Student: Which surface of the bacterial Holliday junction helicase RuvB does this antibody Fv cover?

The target sequence: MDRKVLKLILESYGGGPVGIESLAASLNEEVDTIADTVEPYLLKAGYLKRTPRGRTATKLAFDHFNVKYTKEKQEELF

The starting antibody: VH: EVQLQQSGPELEKPGASVKISCMASGYTFTRYNMNWVKQSNGKSLEWIGNISPLMDTARYNQKFKDKATLTVDKSSSTAYMQLKSLTSEDSAVYYCARRGQGGDAPFGLDYWGQGTSVTVSS VL: DIVMTQSPATLSVTPGDRVSLSCRASQSIRKLLHWYQQKSHESPRLLIKYASSSGIPSRFSGSGSGSDFTLSINSVEPEDVGVYYCQNGNPLRSTFGSGTKLEIK

Computed backbone of the complex, before any changes:
């Protein structure tokens, strides 16, 4: 589940930001399952971080999947 | 502004292949999935698949798994769809469409290319 | 695959009418439903993201969750002629409805 959720964030949400409701709906899982069992591990392991706009994969997550870390253009415009 | 510019109309013979391009501009290409959609004349829209430029991975509707191949060129911010072994059933308008991102907001296909007409005739 | 069923197939209305278009999913898709409008000779455009949001223009609105969804137009204008599609927006496997054609009497 942990790798599946992290892969989903990268593959389908561009590395984030993405909300927990969207993740749960995409996987047909309960929000509590993601929030209580998966997200705490990914946060502690440093693969995921919380931002005001949702969950975002870290550079460590990008490196884990051998993909180039790229910041959103929206962030660069500020 | 976000724009998706598709390549022009194609007229092909049965058995041929065609490669449709979709050049993206106005956003960070790697952060958004590109989707491909078929619209046959008088028929509803069919989702062909999508591709993650970030992961360089494609996902296909099983119906199109042996028909379509999705690729990207990140350096030119261009997505491609190749259709092989064309038959008259492949005659349609094909769209690329970007999937929206961010927050808890729904992730619809928020920008569409103008469409590429493919006509297969003997 | 989740089958998306739209009804009616065609809806003929008078400007000013309040109308509702139905979309049903064969399984629950929670709120992962989007609505698109396609006018003649145009690409589809996203009208309603996330099932129950307000559309642009604001006379369009969506409602529902689970497997039953409605697109409402509170006062139809002549420019609203076109075909309306619902979509199961699951990024892992998406499907579209067959569409509802809206026309003016």
């Amino acid at each position: 589940m942990d790798r599946k959720v992290l892969k989903l964030i990268l593959e389908s949400y561009g590395g984030g930001p993405v909300g927990i409701e969207s993740l749960a709906a995409s996987l047909n899982e309960e929000v509590d399952t993601i929030a209580d069992t998966v997200e705490p591990y990914l946060l502690k392991a440093g693969y995921l971080k919380r931002t005001p706009r949702g969950r975002t994969a870290t550079k460590l997550a990008f490196d884990h999947f051998n993909v180039k870390y790229t910041k959103e253009k929206q962030e660069e415009l500020f | 502004e976000v724009q998706l510019q598709q390549s022009g109309p194609e007229l092909e013979k049965p058995g041929a292949s065609v490669k449709i391009s979709c050049m993206a501009s106005g956003y960070t290409f790697t952060r958004y999935n590109m989707n491909w959609v078929k619209q046959s004349n008088g028929k509803s829209l069919e989702w062909i698949g999508n591709i993650s430029p970030l992961m360089d991975t494609a996902r296909y509707n099983q119906k199109f798994k042996d028909k379509a191949t999705l690729t990207v060129d990140k350096s030119s911010s261009t997505a491609y769809m190749q259709l092989k072994s064309l038959t008259s059933e492949d005659s349609a308008v094909y769209y690329c469409a970007r999937r929206g991102q961010g927050g808890d907001a729904p992730f619809g296909l928020d920008y569409w290319g103008q469409g590429t007409s493919v006509t297969v005739s003997s | 695959d989740i089958v998306m069923t739209q009804s009616p197939a065609t809806l003929s209305v008078t400007p000013g009418d309040r109308v509702s278009l139905s979309c049903r999913a064969s399984q629950s898709i929670r709120k992962l439903l989007h609505w698109y409008q396609q006018k003649s000779h145009e690409s589809p455009r996203l009208l309603i993201k996330y099932a129950s949001s307000s559309g642009i223009p604001s006379r369009f609105s969506g409602s529902g969750s689970g497997s039953d969804f409605t697109l409402s137009i509170n006062s139809v204008e002549p420019e609203d002629v076109g075909v309306y599609y619902c979509q199961n927006g699951n990024p892992l496997r998406s499907t579209f409805g067959s569409g509802t054609k809206l026309e003016i009497k």

Tutor: It covers the helix carrying L8 to Y13, the following loop, the helix carrying S22 to S26, and a patch from F62 to K73. Target residues have no prefix, H: and L: mark the antibody's heavy and light chains, and numbering is sequential along each chain. All structures and binding effects here are computed predictions, not measurements.

Student: What does H:S52P/H:F107A do?

Tutor: It is predicted to weaken binding greatly. In the parent sequence, our best so far, H:S52 hydrogen-bonds to the E11 backbone and H:F107 rests against Y13, V18 and S22. Proline lacks the hydroxyl and alanine the ring, but the variant cannot be placed reliably, so the cause is uncertain.

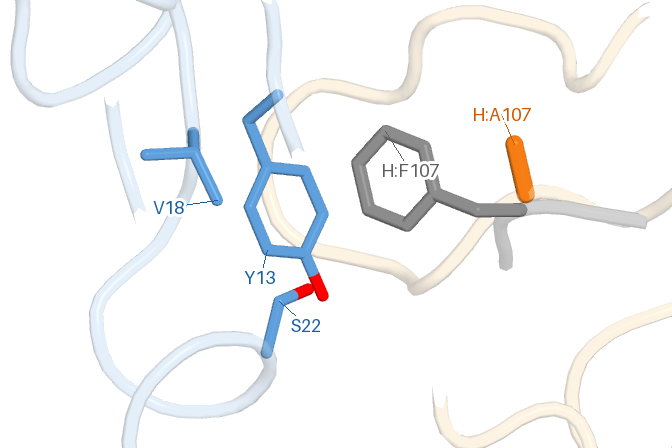
H:F107A near Y13, V18 and S22, with the old side chain gray, the new one orange and target residues blue. Only one of the repeated predictions is pictured each time, with dashes for its possible hydrogen bonds; a bond that most other predictions lack is treated as absent in the text.

Student: And H:T28I/L:P91M?

Tutor: Predicted binding is about the same. H:I28 trades a hydrogen bond to the K73 backbone for packing against L77, while L:M91 touches S12 and Y13 instead of S12 and S26. Neither change is kept.

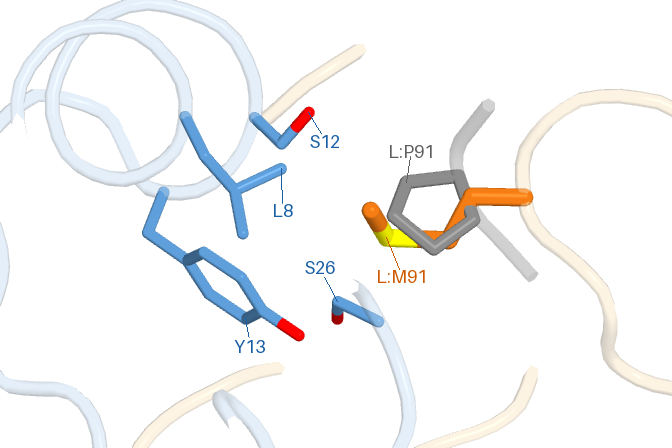
L:P91M beside L8, S12, Y13 and S26.

Student: What about H:S52N/L:P91N?

Tutor: This variant is predicted to weaken binding sharply. It alters residues that touch E11, S12 and S26, and no dependable arrangement emerges. Asparagine may crowd E11, but either change could be responsible.

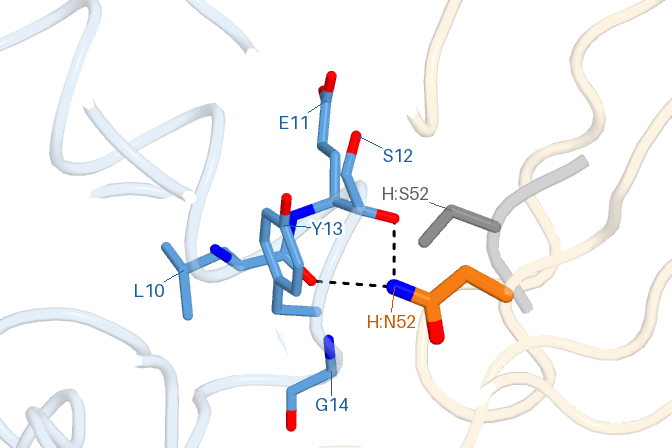
H:S52N beside target residues L10 to G14.

Student: How does H:Y27W/H:L54R fare?

Tutor: It is predicted to weaken binding. H:Y27 has only a glancing contact with K73 to lose. H:R54 bonds to the G14 backbone but gives up leucine's packing against L10, and its charge may suit this hydrophobic patch poorly.

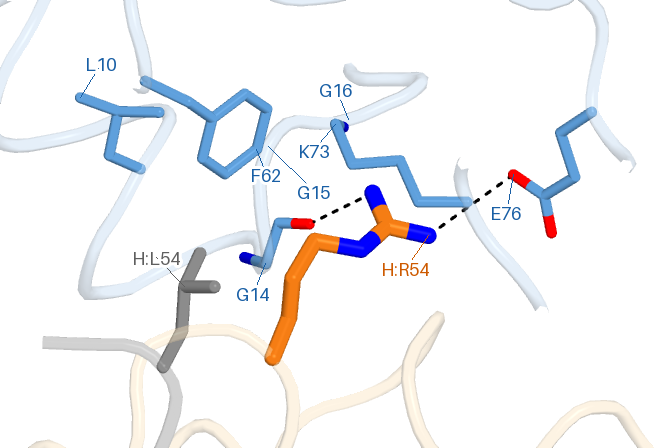
H:L54R near L10, G14 and F62.

Student: What happens with H:R31L/H:G103S?

Tutor: Modelled binding hardly moves. H:R31's salt bridge to E72 and bonds to the G14, G16 and T70 backbones give way to leucine against K73, while H:S103 leans on R53. The contacts don't explain why so much loss is tolerated.

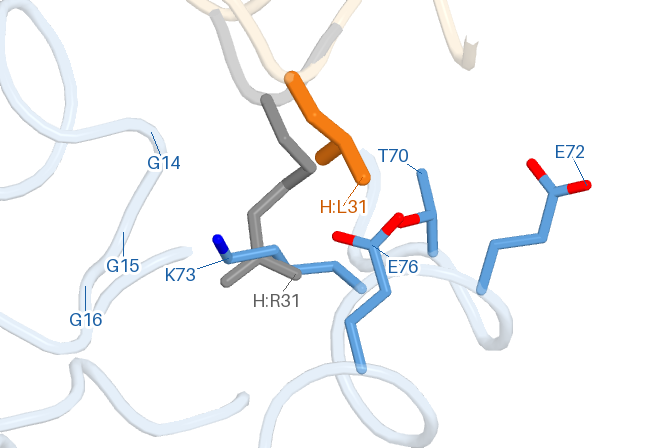
H:R31L near G14, G16, T70, E72 and K73.

Student: And H:Y32H alone?

Tutor: It is predicted to leave binding much as it is. Histidine hydrogen-bonds to E72 where tyrosine has no lasting contact, so an added bond need not bring a gain.

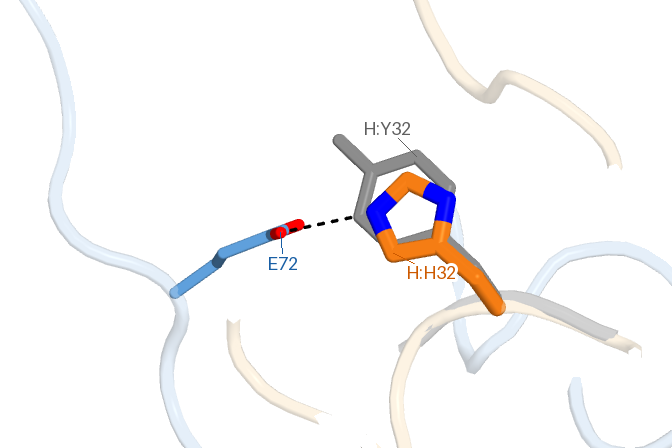
H:Y32H beside E72.

Student: What does H:R99Q/H:F107G do?

Tutor: It is predicted to strengthen binding, and becomes the parent sequence. H:Q99 keeps the bond to the S12 backbone, though both positions stop packing against Y13, and H:G102 gains a backbone bond with P17. Less bulk may let this loop, CDR-H3, settle against the target, but neither change is isolated.

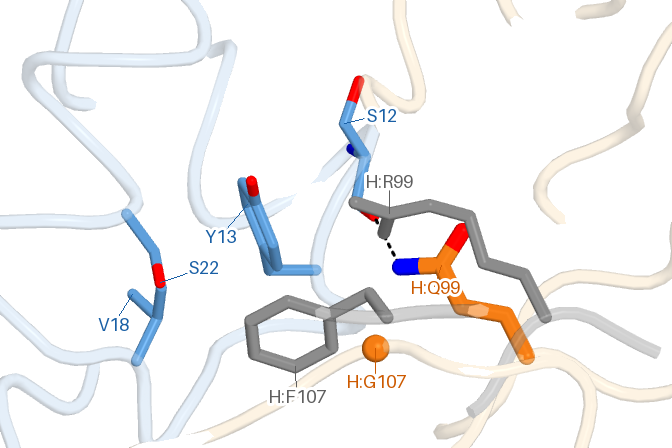
H:R99Q/H:F107G near S12, Y13, V18 and S22.

Student: How about L:L32T/L:L92V?

Tutor: The pair is predicted to weaken binding. L:L32 sits against A25 and L:L92 against L8, whereas threonine loses its contact and valine only grazes the target. These shorter side chains probably lack the reach.

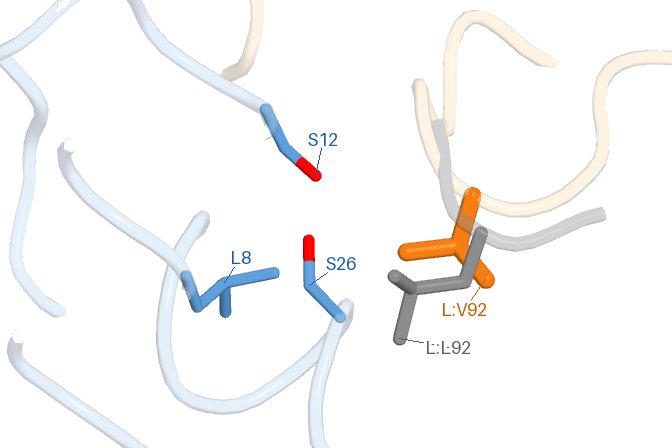
L:L92V near L8, S12 and S26.

Student: And H:P106S?

Tutor: This change is predicted to strengthen binding and is carried forward. Proline only brushes the target, while serine packs against Y13 and bonds to the P17 backbone. The backbones of H:G103 and H:D104 also gain bonds to G19 and S22, suggesting that removing proline's rigid ring lets the loop fit better.

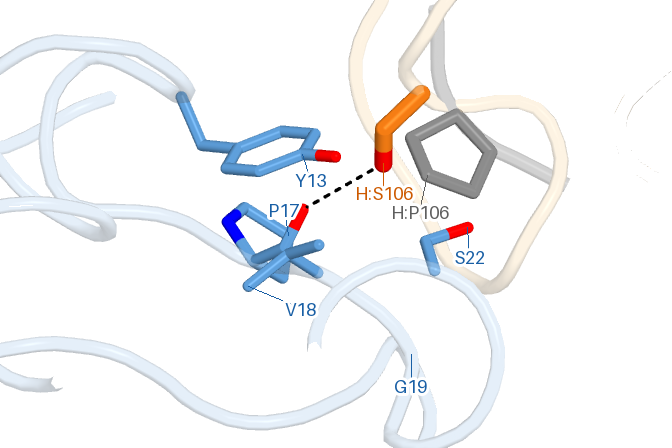
H:P106S near Y13, P17, G19 and S22.

Student: What comes of H:R31Q/H:Y32R?

Tutor: Binding is predicted to weaken. H:Q31 still touches E72 but loses arginine's bonds to the target backbone and its salt bridge, now with E75. H:R32 loses the bond that tyrosine makes to E72 in this parent sequence. Since an earlier variant tolerates losing H:R31, the combined loss may be what matters.

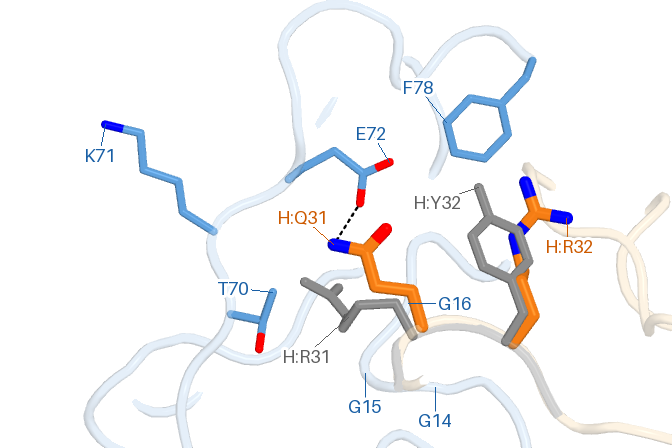
H:R31Q/H:Y32R near G14, G16, T70 and E72.

Student: And H:L54N/H:D104I?

Tutor: That is predicted to weaken binding substantially. H:N54 keeps V67 and bonds to the K68 backbone, but leaves L10 and F62. Isoleucine cannot reproduce H:D104's side-chain hydrogen bonds to E21 and S22. A polar group on a greasy patch and a greasy group at a polar site could both contribute.

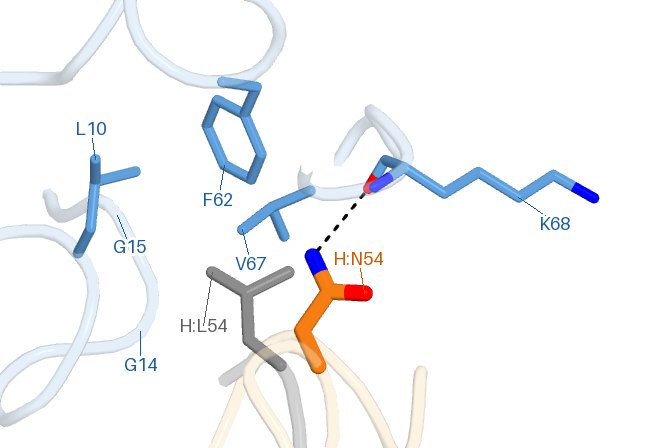
H:L54N near L10, F62, V67 and K68.

Student: What about H:L54P/H:Q101W?

Tutor: It is predicted to weaken binding greatly. Proline retains only a faint touch on V67. Tryptophan lies against P17, R53 and E75 but forfeits glutamine's bonds to the Y13 and G16 backbones. The new packing apparently cannot offset the losses.

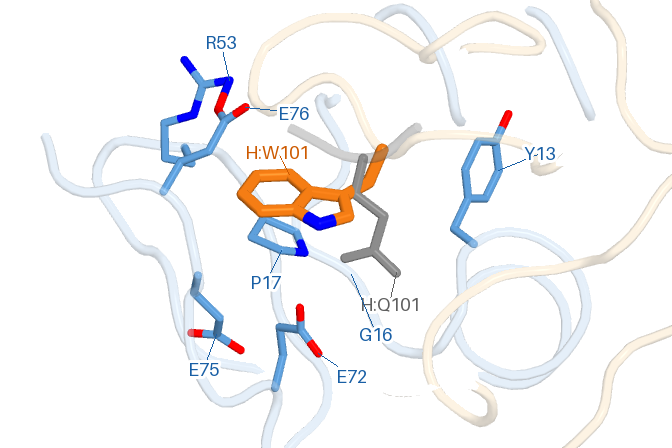
H:Q101W near Y13, G16, P17, R53 and E75.

Student: How does H:T30V/H:S106G compare?

Tutor: Predicted binding is essentially unchanged, so the parent sequence stays. H:V30, like threonine, only skims the target. H:G106 loses serine's contacts with Y13 and P17, which suggests the earlier gain owes more to removing proline than to adding serine.

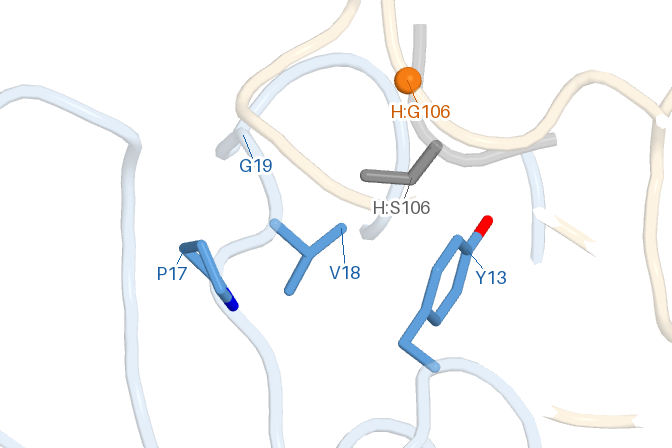
H:S106G near Y13, P17, V18 and G19.

Student: And H:Y32H/L:N90D?

Tutor: Together they are predicted to strengthen binding, and both join the parent sequence. H:H32 keeps the E72 bond, L:D90 turns a light touch on S26 into a hydrogen bond and packing, and L:R30 gains a salt bridge with E21. Aspartate is a good acceptor for a serine hydroxyl and may be the source, though H:Y32H is seen alone only in a different background.

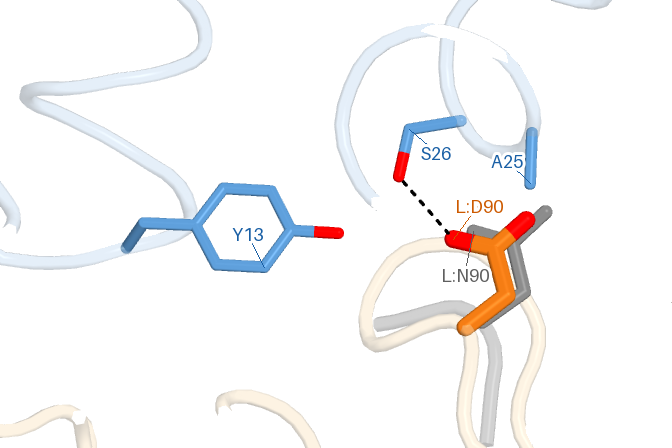
L:N90D near Y13, A25 and S26.

Student: What does H:S52P/H:R59G do?

Tutor: It is predicted to weaken binding severely. H:S52 packs against E11 and H:R59 forms a salt bridge with it. Disrupting that grip is a plausible cause, though the variant yields no trustworthy structure of the complex.

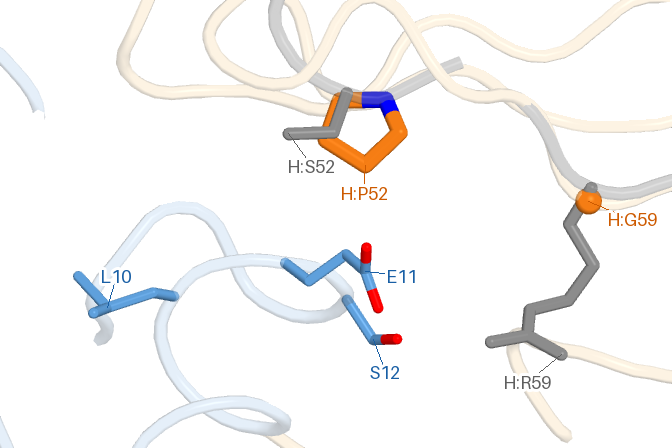
H:S52P/H:R59G laid onto the parent sequence's pose, near L10, E11 and S12.

Student: How about H:G102V/H:S106T?

Tutor: Binding is predicted to weaken by a wide margin. Both positions lose their hydrogen bonds to the P17 backbone and make only marginal contacts. Branched side chains may not fit where the loop runs so close to the target.

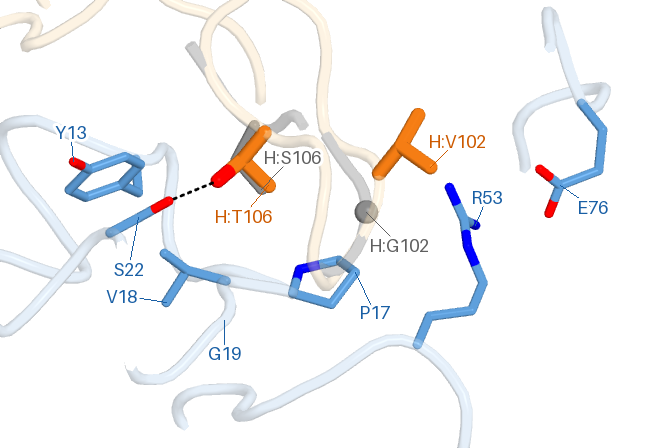
H:G102V/H:S106T near Y13, P17, S22 and R53.

Student: And H:G103E/H:D104E?

Tutor: Predicted binding holds about level, and neither change is kept. H:E104 loses aspartate's contacts with G19, E21 and S22, while H:E103 keeps a backbone bond with R53 and adds a salt bridge to R55. Gain and loss may cancel.

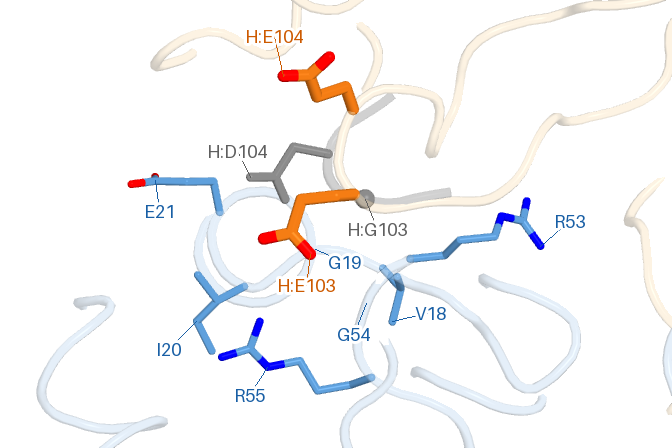
H:G103E/H:D104E near G19, E21, R53 and R55.

Student: Which design is best overall?

Tutor: The one carrying H:Y32H/H:R99Q/H:P106S/H:F107G/L:N90D. It has a confidently modelled interface and is predicted to bind far more strongly than the start.

Its sequence: VH: EVQLQQSGPELEKPGASVKISCMASGYTFTRHNMNWVKQSNGKSLEWIGNISPLMDTARYNQKFKDKATLTVDKSSSTAYMQLKSLTSEDSAVYYCARQGQGGDASGGLDYWGQGTSVTVSS VL: DIVMTQSPATLSVTPGDRVSLSCRASQSIRKLLHWYQQKSHESPRLLIKYASSSGIPSRFSGSGSGSDFTLSINSVEPEDVGVYYCQNGDPLRSTFGSGTKLEIK

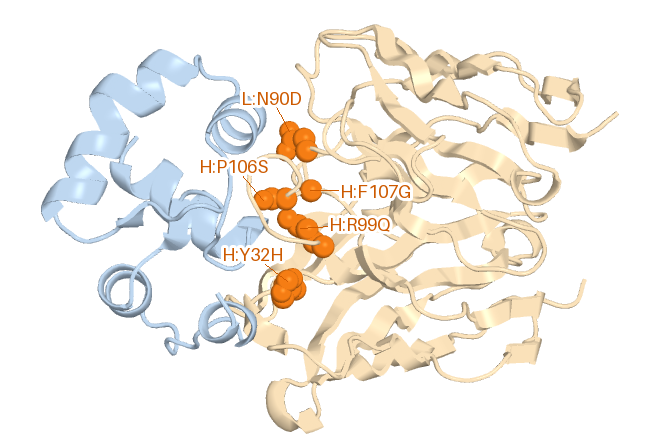
The final complex, with the target pale blue, the antibody pale orange and the changed side chains as orange spheres.

Student: So what does this target want from a binder?

Tutor: The predictions favor small H:S52, polar H:T57 and positive H:R59 around E11, with hydrophobic H:L54 and H:M55 on the patch formed by L10, F62, F65 and V67. They favor a flexible CDR-H3 that hydrogen-bonds along the backbone from S12 to S22, using H:Q99, H:Q101 and H:D104 alongside small H:G102, H:S106 and H:G107. In the light chain, they favor leucine's reach at L:L32 and L:L92, and an acceptor such as L:D90 facing S26.

They disfavor proline or asparagine in place of H:S52, polar residues or proline in place of H:L54, and bulk, branching or rigidity where CDR-H3 passes P17. Most of this rests on paired changes, so each single position's preference remains an inference.